# Mutating a helical minibinder against a cAMP-binding protein

The starting design is a 69-residue minibinder whose two helices, joined by an acidic loop, lie against a cAMP-binding protein from Lutibaculum baratangense.

Target sequence: MELERGRQLFGDGDGMAHAYFPHDCVVSLVSVMHDGRSVEMNGIGREGFIDPALALRAVQPLGRYLVQLPGTAWRIEVERLNETMAISPALRAHLMCYTEVFLRQSLQLVACSALHPVEARICRWILTTRDRLARPECPVTQDVIGEVLGVQRSTVSLAVRNLQAAGLIGTRRGAIEILEPDGLFDSACECYSIIRRHFEERLPGTYG

Starting binder: GDEEDLEEAIEAVRALIEIIIKLLELLDEDDDDDEEFKEEMKRELYRILRMAIQILKNLKKVVKRRRAQ

Predicted starting complex, target first:
Amino acid sequence: MELERGRQLFGDGDGMAHAYFPHDCVVSLVSVMHDGRSVEMNGIGREGFIDPALALRAVQPLGRYLVQLPGTAWRIEVERLNETMAISPALRAHLMCYTEVFLRQSLQLVACSALHPVEARICRWILTTRDRLARPECPVTQDVIGEVLGVQRSTVSLAVRNLQAAGLIGTRRGAIEILEPDGLFDSACECYSIIRRHFEERLPGTYG
Amino acid sequence: GDEEDLEEAIEAVRALIEIIIKLLELLDEDDDDDEEFKEEMKRELYRILRMAIQILKNLKKVVKRRRAQ
């Protein structure tokens, strides 16, 4: 099915009737603070599914899920997913491994946001998005990058200009393209490598 | 700013701790699972929970040091 940017798949307190497996969209898990502001915890693309708690047959979502990058996803009724997991222990084990890796990644991203420079975080995000979309072009605006990273648009714009001047990325309306992947990797914070290694150890071949 | 970023990180870690605790509860309530698999996942979830608690403590120390200066 098609998922548009900003669509809420689950809100706090909702029942979950469906699970979603992204094909070429990216969905964000957000937590709503007591003052009403949202904190983005992590993203989920083709490597995972929404909600990871469904691997443990949760009835309610772990938090609010919002479509960050539009695209398509497979939708399955939770009852059918539960039946499939019951007859395939291998499937359930895989989904639980993803849930573990998702939580580790979420913690790493929180540490990254507190400790690493914005330009390095942008490099990490672009590389992660490439892995999720399986292509070198990220169909995103600088406003979206600012929203995802919790950074002002002017700070994003300066970082993007620096990366362009270094020849690492190209930009055009609504998109960022990776021109020098190794250079972008060298400019990313260590969190990209740490997260990628966790995936390779627990879910070999996730990104091919 | 920078202090606002740290406060947001603290709230994010708290939310993750709540999520991990909820998953541990769901794992204990699941009566159709292989006990060996459940014990392995419980160990990993507790390890992740300990990491989250330590990150939370460290972030709170950073905020306190900045407020004392």

The binder's first helix lays A12, V13, A15, L16, I19, L23 and L26 along a largely nonpolar surface that includes target M41, L56, L62, L107 and V110. Its second helix meets the target helix bearing M96, E100 and R104. Salt bridges join binder E4 and E8 to target R37, and binder D30 to target R92.

All structures and binding effects described here are predicted by computation, not measured. Each candidate carries binder mutations made on the baseline, the best design up to that point.

## A52F

A52F is a much poorer predicted binder. In the baseline, the alanine sits against target L107, whereas the candidate cannot be placed reliably on the target. The space probably suits a methyl group but is too tight for an aromatic ring.

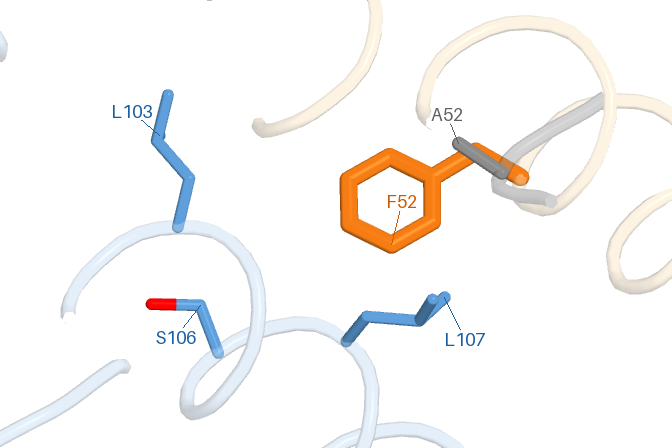
A52F is shown with the old side chain in gray, the new one in orange and target L103, S106 and L107 in blue. Dashes in these pictures mark polar contacts in a single prediction; the description keeps to bonds found in a majority of the models.

## I19M/I48F

Predicted affinity decreases with I19M/I48F. Binder I19 originally touches target L62, and I48 lies among target E100, L103 and R104. Either replacement could spoil the fit of a branched side chain, but the candidate's uncertain placement leaves the cause open.

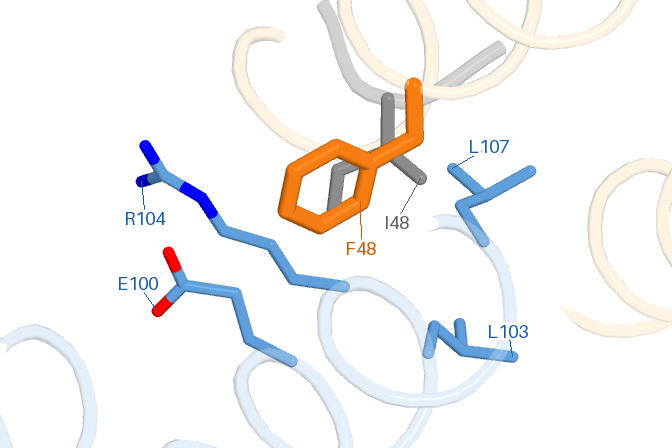
I48F is shown with target E100, L103, R104 and L107.

## E11G/E44H

E11G/E44H leaves predicted affinity about the same, and the baseline stands. Glycine gives up the contact with target M33. Histidine avoids the like-charge pairing with target E100 and trades a salt bridge to target R104 for a hydrogen bond to target R202. Gains and losses may cancel.

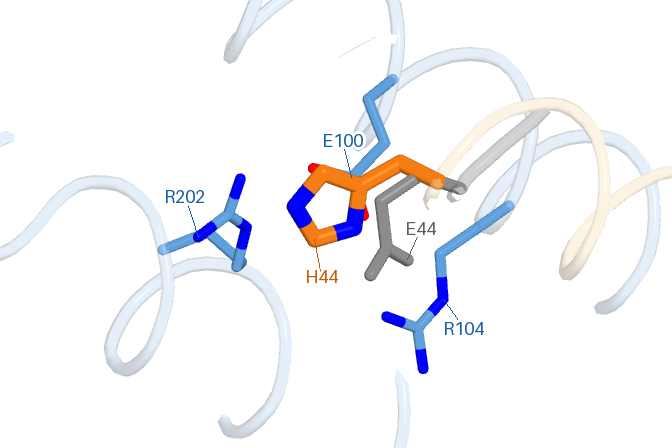
E44H is shown with target E100, R104 and R202.

## A12R/L23K

With A12R/L23K, predicted affinity decreases sharply, and no dependable binding arrangement emerges. Both mutations put charge at nonpolar contacts: A12 faces target V110, while L23 nestles among target A53, L56 and L62. Burying lysine there is plausibly costly, although the arginine's share is unknown.

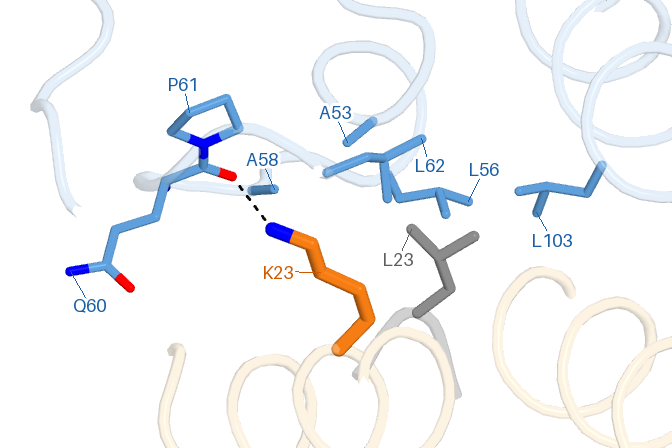
L23K is shown with target A53, L56, A58, Q60, P61, L62 and L103.

## L23E

L23E alone gives a poorer predicted binder, whose position on the target is uncertain. Glutamate would have to shed water to take leucine's place beside target A53, L56 and L62. Together with the lysine candidate, this suggests that the patch disfavors charge of either sign.

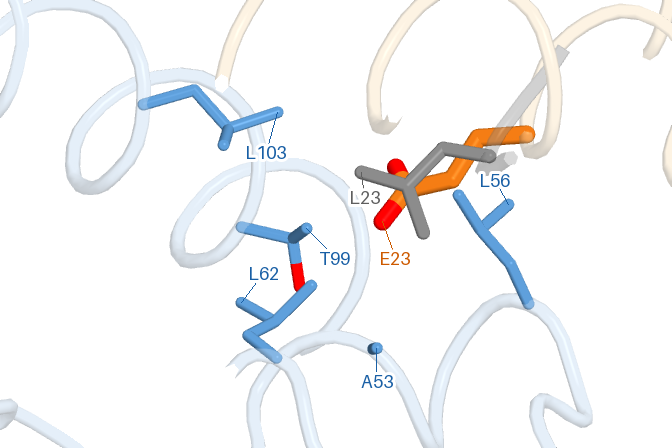
L23E is shown with target A53, L56, L62, T99 and L103.

## I20W/D32Y

The I20W/D32Y candidate is a poorer predicted binder and cannot be positioned with confidence. In the baseline, I20 only grazes target L103, as D32 does target R57. Such light contacts explain little, though tryptophan's bulk may be hard to accommodate.

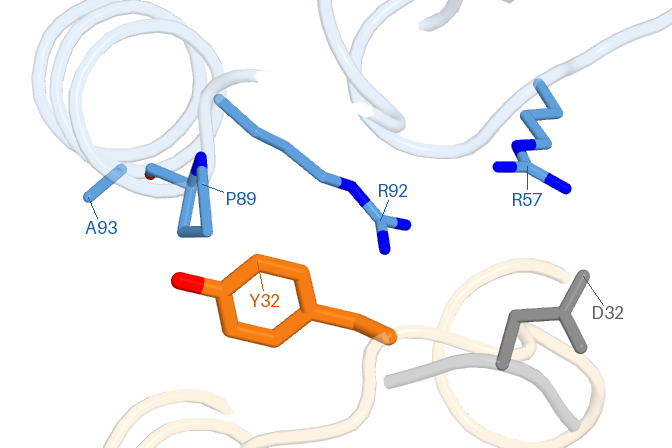
D32Y, laid onto the earlier design's pose, is shown with target R57, P89, R92 and A93.

## R47Y

Predicted affinity is essentially unchanged by R47Y, which is not kept. Tyrosine rests against target R104, where arginine had brought two positive charges close together. That repulsion apparently costs little, perhaps because arginine can turn toward solvent.

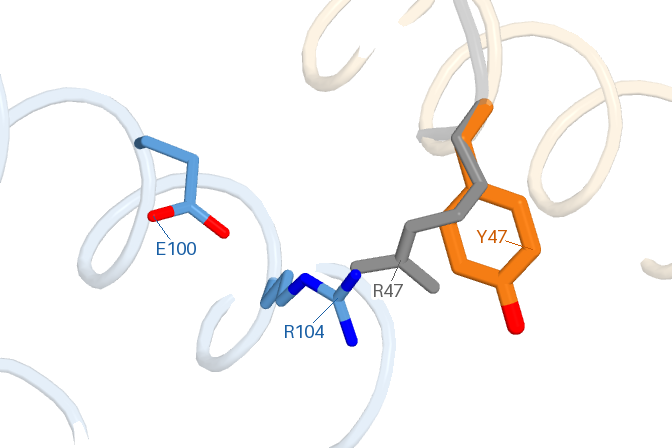
R47Y is shown with target E100 and R104.

## I48H

I48H is a better predicted binder and becomes the baseline. Histidine retains isoleucine's contacts with target E100 and R104, exchanges target L103 for L107, and adds a hydrogen bond to E100. A compact polar ring seems to suit this partly charged surface, offering a bond that neither isoleucine nor phenylalanine can make. Elsewhere, binder E40 gains a salt bridge to target R202, while binder M41 and M51 reach target E100 and R104, respectively.

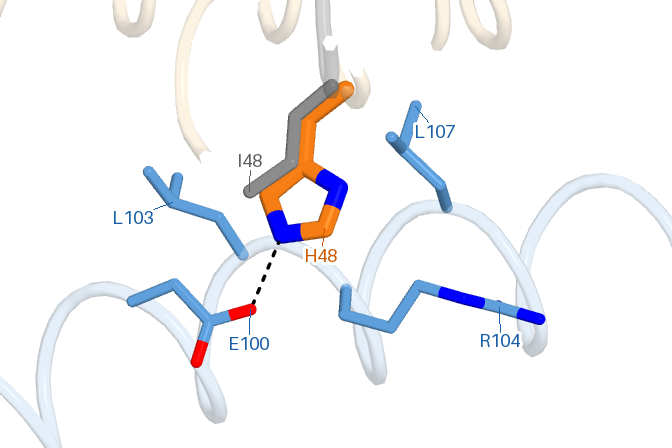
I48H is shown with target E100, L103, R104 and L107.

## F37V/M41N

F37V/M41N causes a large decrease in predicted affinity, leaving no reliable model of the complex. In the baseline, binder F37 covers target A93 and M96, and binder M41 meets target M96 and E100. Shortening both side chains, and making one polar, probably strips away useful nonpolar contact.

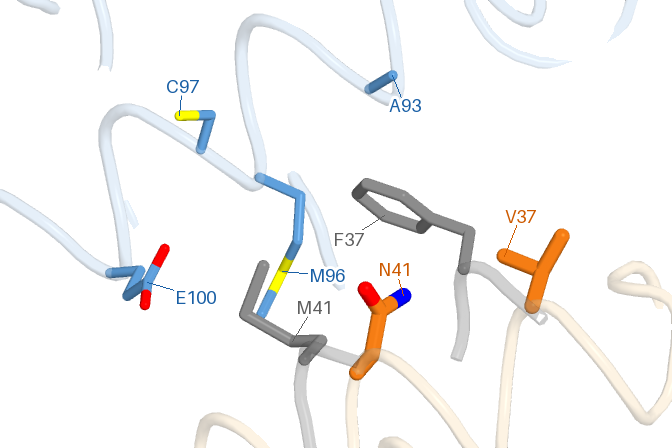
F37V and M41N are shown with target A93, M96, C97 and E100.

## A15V/F37Y

Predicted affinity increases with A15V/F37Y, and both mutations are carried forward. Alanine only brushes target S31 and M41, whereas valine settles against that methionine. Tyrosine preserves an aromatic ring on target A93 but loses target M96. Better filling at position 15 is a plausible explanation, though neither mutation is tested alone.

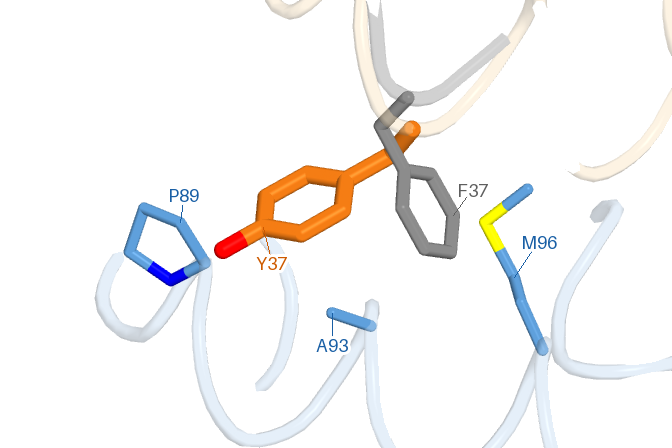
F37Y is shown with target P89, A93 and M96.

## D32N/A52S

D32N/A52S yields a far poorer predicted binder. In this baseline, D32 forms a salt bridge with target R92, which neutral asparagine loses. Serine keeps only a trace of alanine's contact with target L107. The lost charge pair, a hydroxyl beside leucine, or both may be responsible.

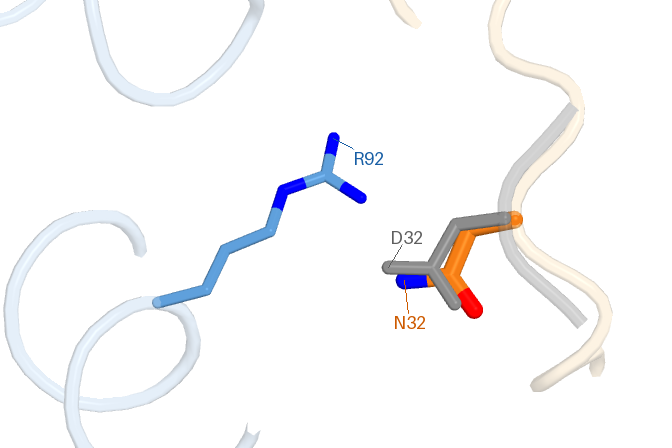
D32N is shown with target R92.

## L6Y/E44K

Under L6Y/E44K, predicted affinity decreases steeply. Tyrosine makes fuller contact with target A114 than leucine does, and binder E4 gains close contact with target R37. Lysine stays against target E100, ending the acid-to-acid pairing but bringing positive charge near target R202. That repulsion may outweigh the gains, although a cost from tyrosine cannot be excluded.

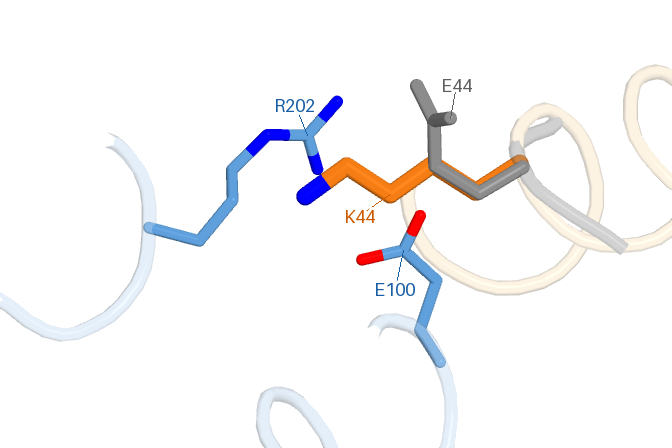
E44K is shown with target E100 and R202.

## V15S

V15S makes the design a poorer predicted binder. Valine's firm contact with target M41 gives way to glancing contacts with target S31 and M41, much as with the original alanine. This single mutation suggests that nonpolar bulk matters here.

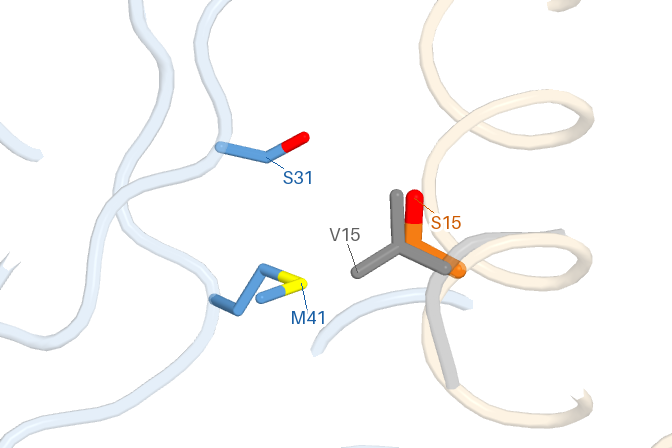
V15S is shown with target S31 and M41.

## L26S/E40R

L26S/E40R greatly decreases predicted affinity, and the binder's placement becomes unclear. Serine removes a leucine that lies against target L56 and A58, while arginine reverses the charge that pairs binder E40 with target R202. Either loss could be damaging.

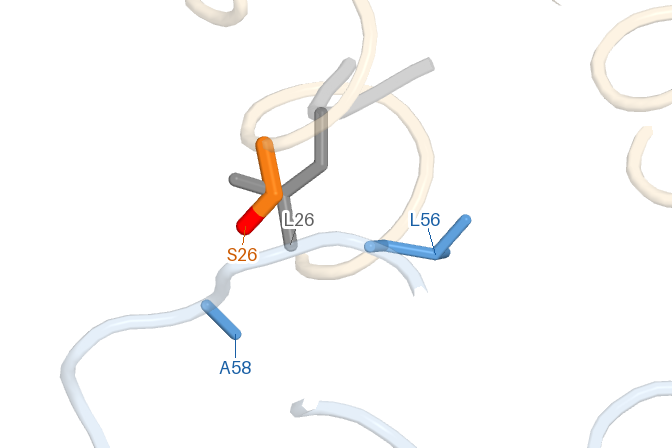
L26S is shown with target L56 and A58.

## E8V/R66V

E8V/R66V is neither a better nor a poorer predicted binder, so it is not retained. V8 loses the salt bridge to target R37, keeps target M33 and adds target V39, possibly an even exchange. Position 66 has no consistent target contact with either side chain.

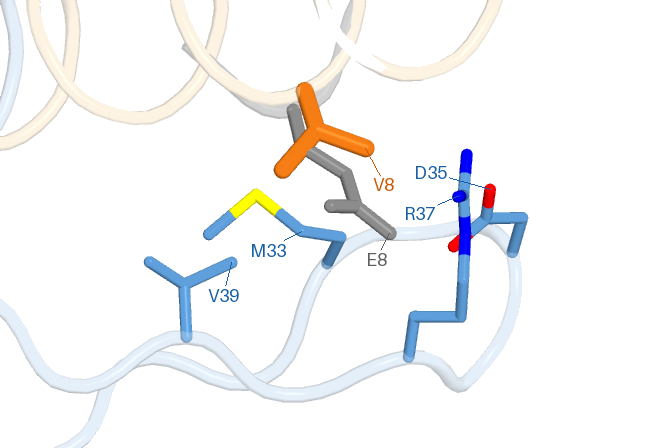
E8V is shown with target M33, D35, R37 and V39.

## E8Q/I55L

E8Q/I55L produces a better predicted binder, which replaces the baseline. Glutamine stays on target M33 without the bridge to target R37, again suggesting that this bridge is dispensable. Position 55 shifts from target L107 to A111, and binder A12 gains contact with target M41. A closer nonpolar fit may explain the pair's advantage.

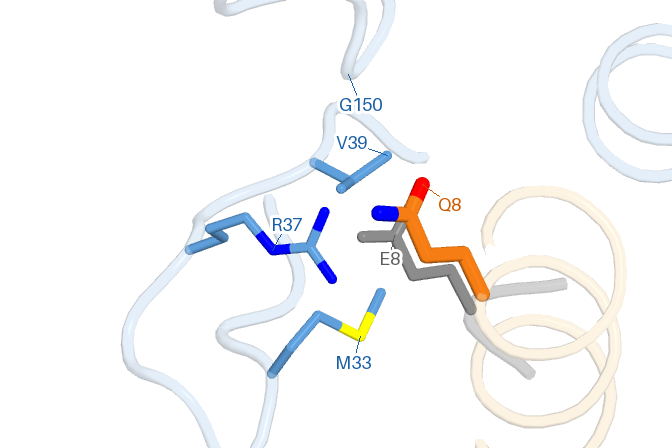
E8Q is shown with target M33, R37, V39 and G150.

## A12K/D34N

With A12K/D34N, predicted affinity increases, and both mutations are kept. Lysine retains alanine's contacts with target M41 and V110, adds target V39, and hydrogen-bonds to the backbone of target E40. Its carbon chain appears to cover nonpolar surface while its charged tip finds a polar partner, so charge at position 12 need not explain the A12R/L23K result.

N34 just reaches target P89, whereas D34 has no lasting contact. Binder Y37 also gains target P89 and L55 gains target V110, while Q8 leaves target M33. The contacts point toward lysine, but its effect is not isolated.

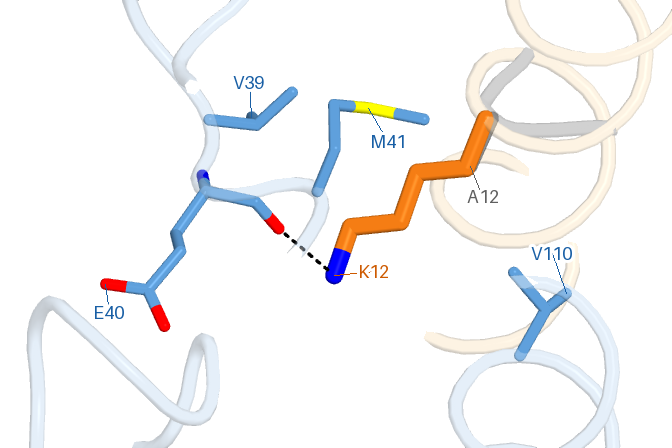
A12K is shown with target V39, E40, M41 and V110.

## E8Q/A12K/A15V/D34N/F37Y/I48H/I55L

The best design overall combines these mutations. It is a far better predicted binder than the start, with a confidently modelled interface.

Final binder: GDEEDLEQAIEKVRVLIEIIIKLLELLDEDDDDNEEYKEEMKRELYRHLRMAIQLLKNLKKVVKRRRAQ

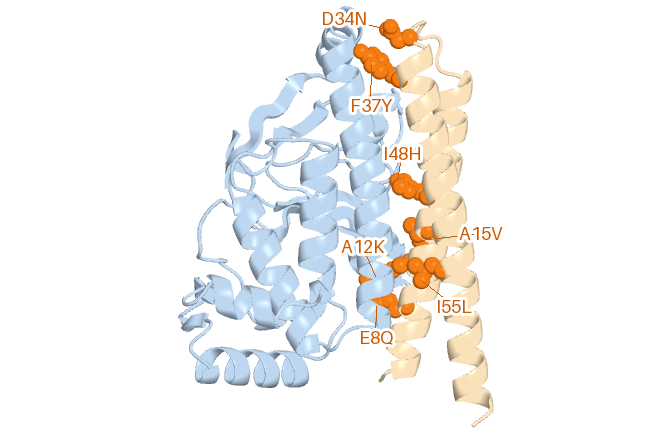
The whole final complex shows the target in pale blue and the binder in pale orange, with side chains that differ from the start as orange spheres.

The predictions favor a nonpolar ridge on the binder's first helix: V13, V15 and L16 toward target M41, L107 and V110, and I19, L23 and L26 toward the patch around target L56 and L62. Beside this ridge, position 12 accommodates a long side chain that can donate a hydrogen bond to the target backbone.

On the second helix, they favor an aromatic residue at 37, methionine at 41, a hydrogen-bonding histidine at 48, a small alanine at 52 and an aliphatic residue at 55. Acidic binder residues at 30 to 32 complement target R57 and R92, as binder E40 does target R202.

The clearest things to avoid are charge at binder position 23, a large ring at 52 and a small polar residue at 15. Paired mutations also caution, less directly, against shrinking binder positions 26, 37 and 41, neutralizing D32, or placing positive charge near target R202.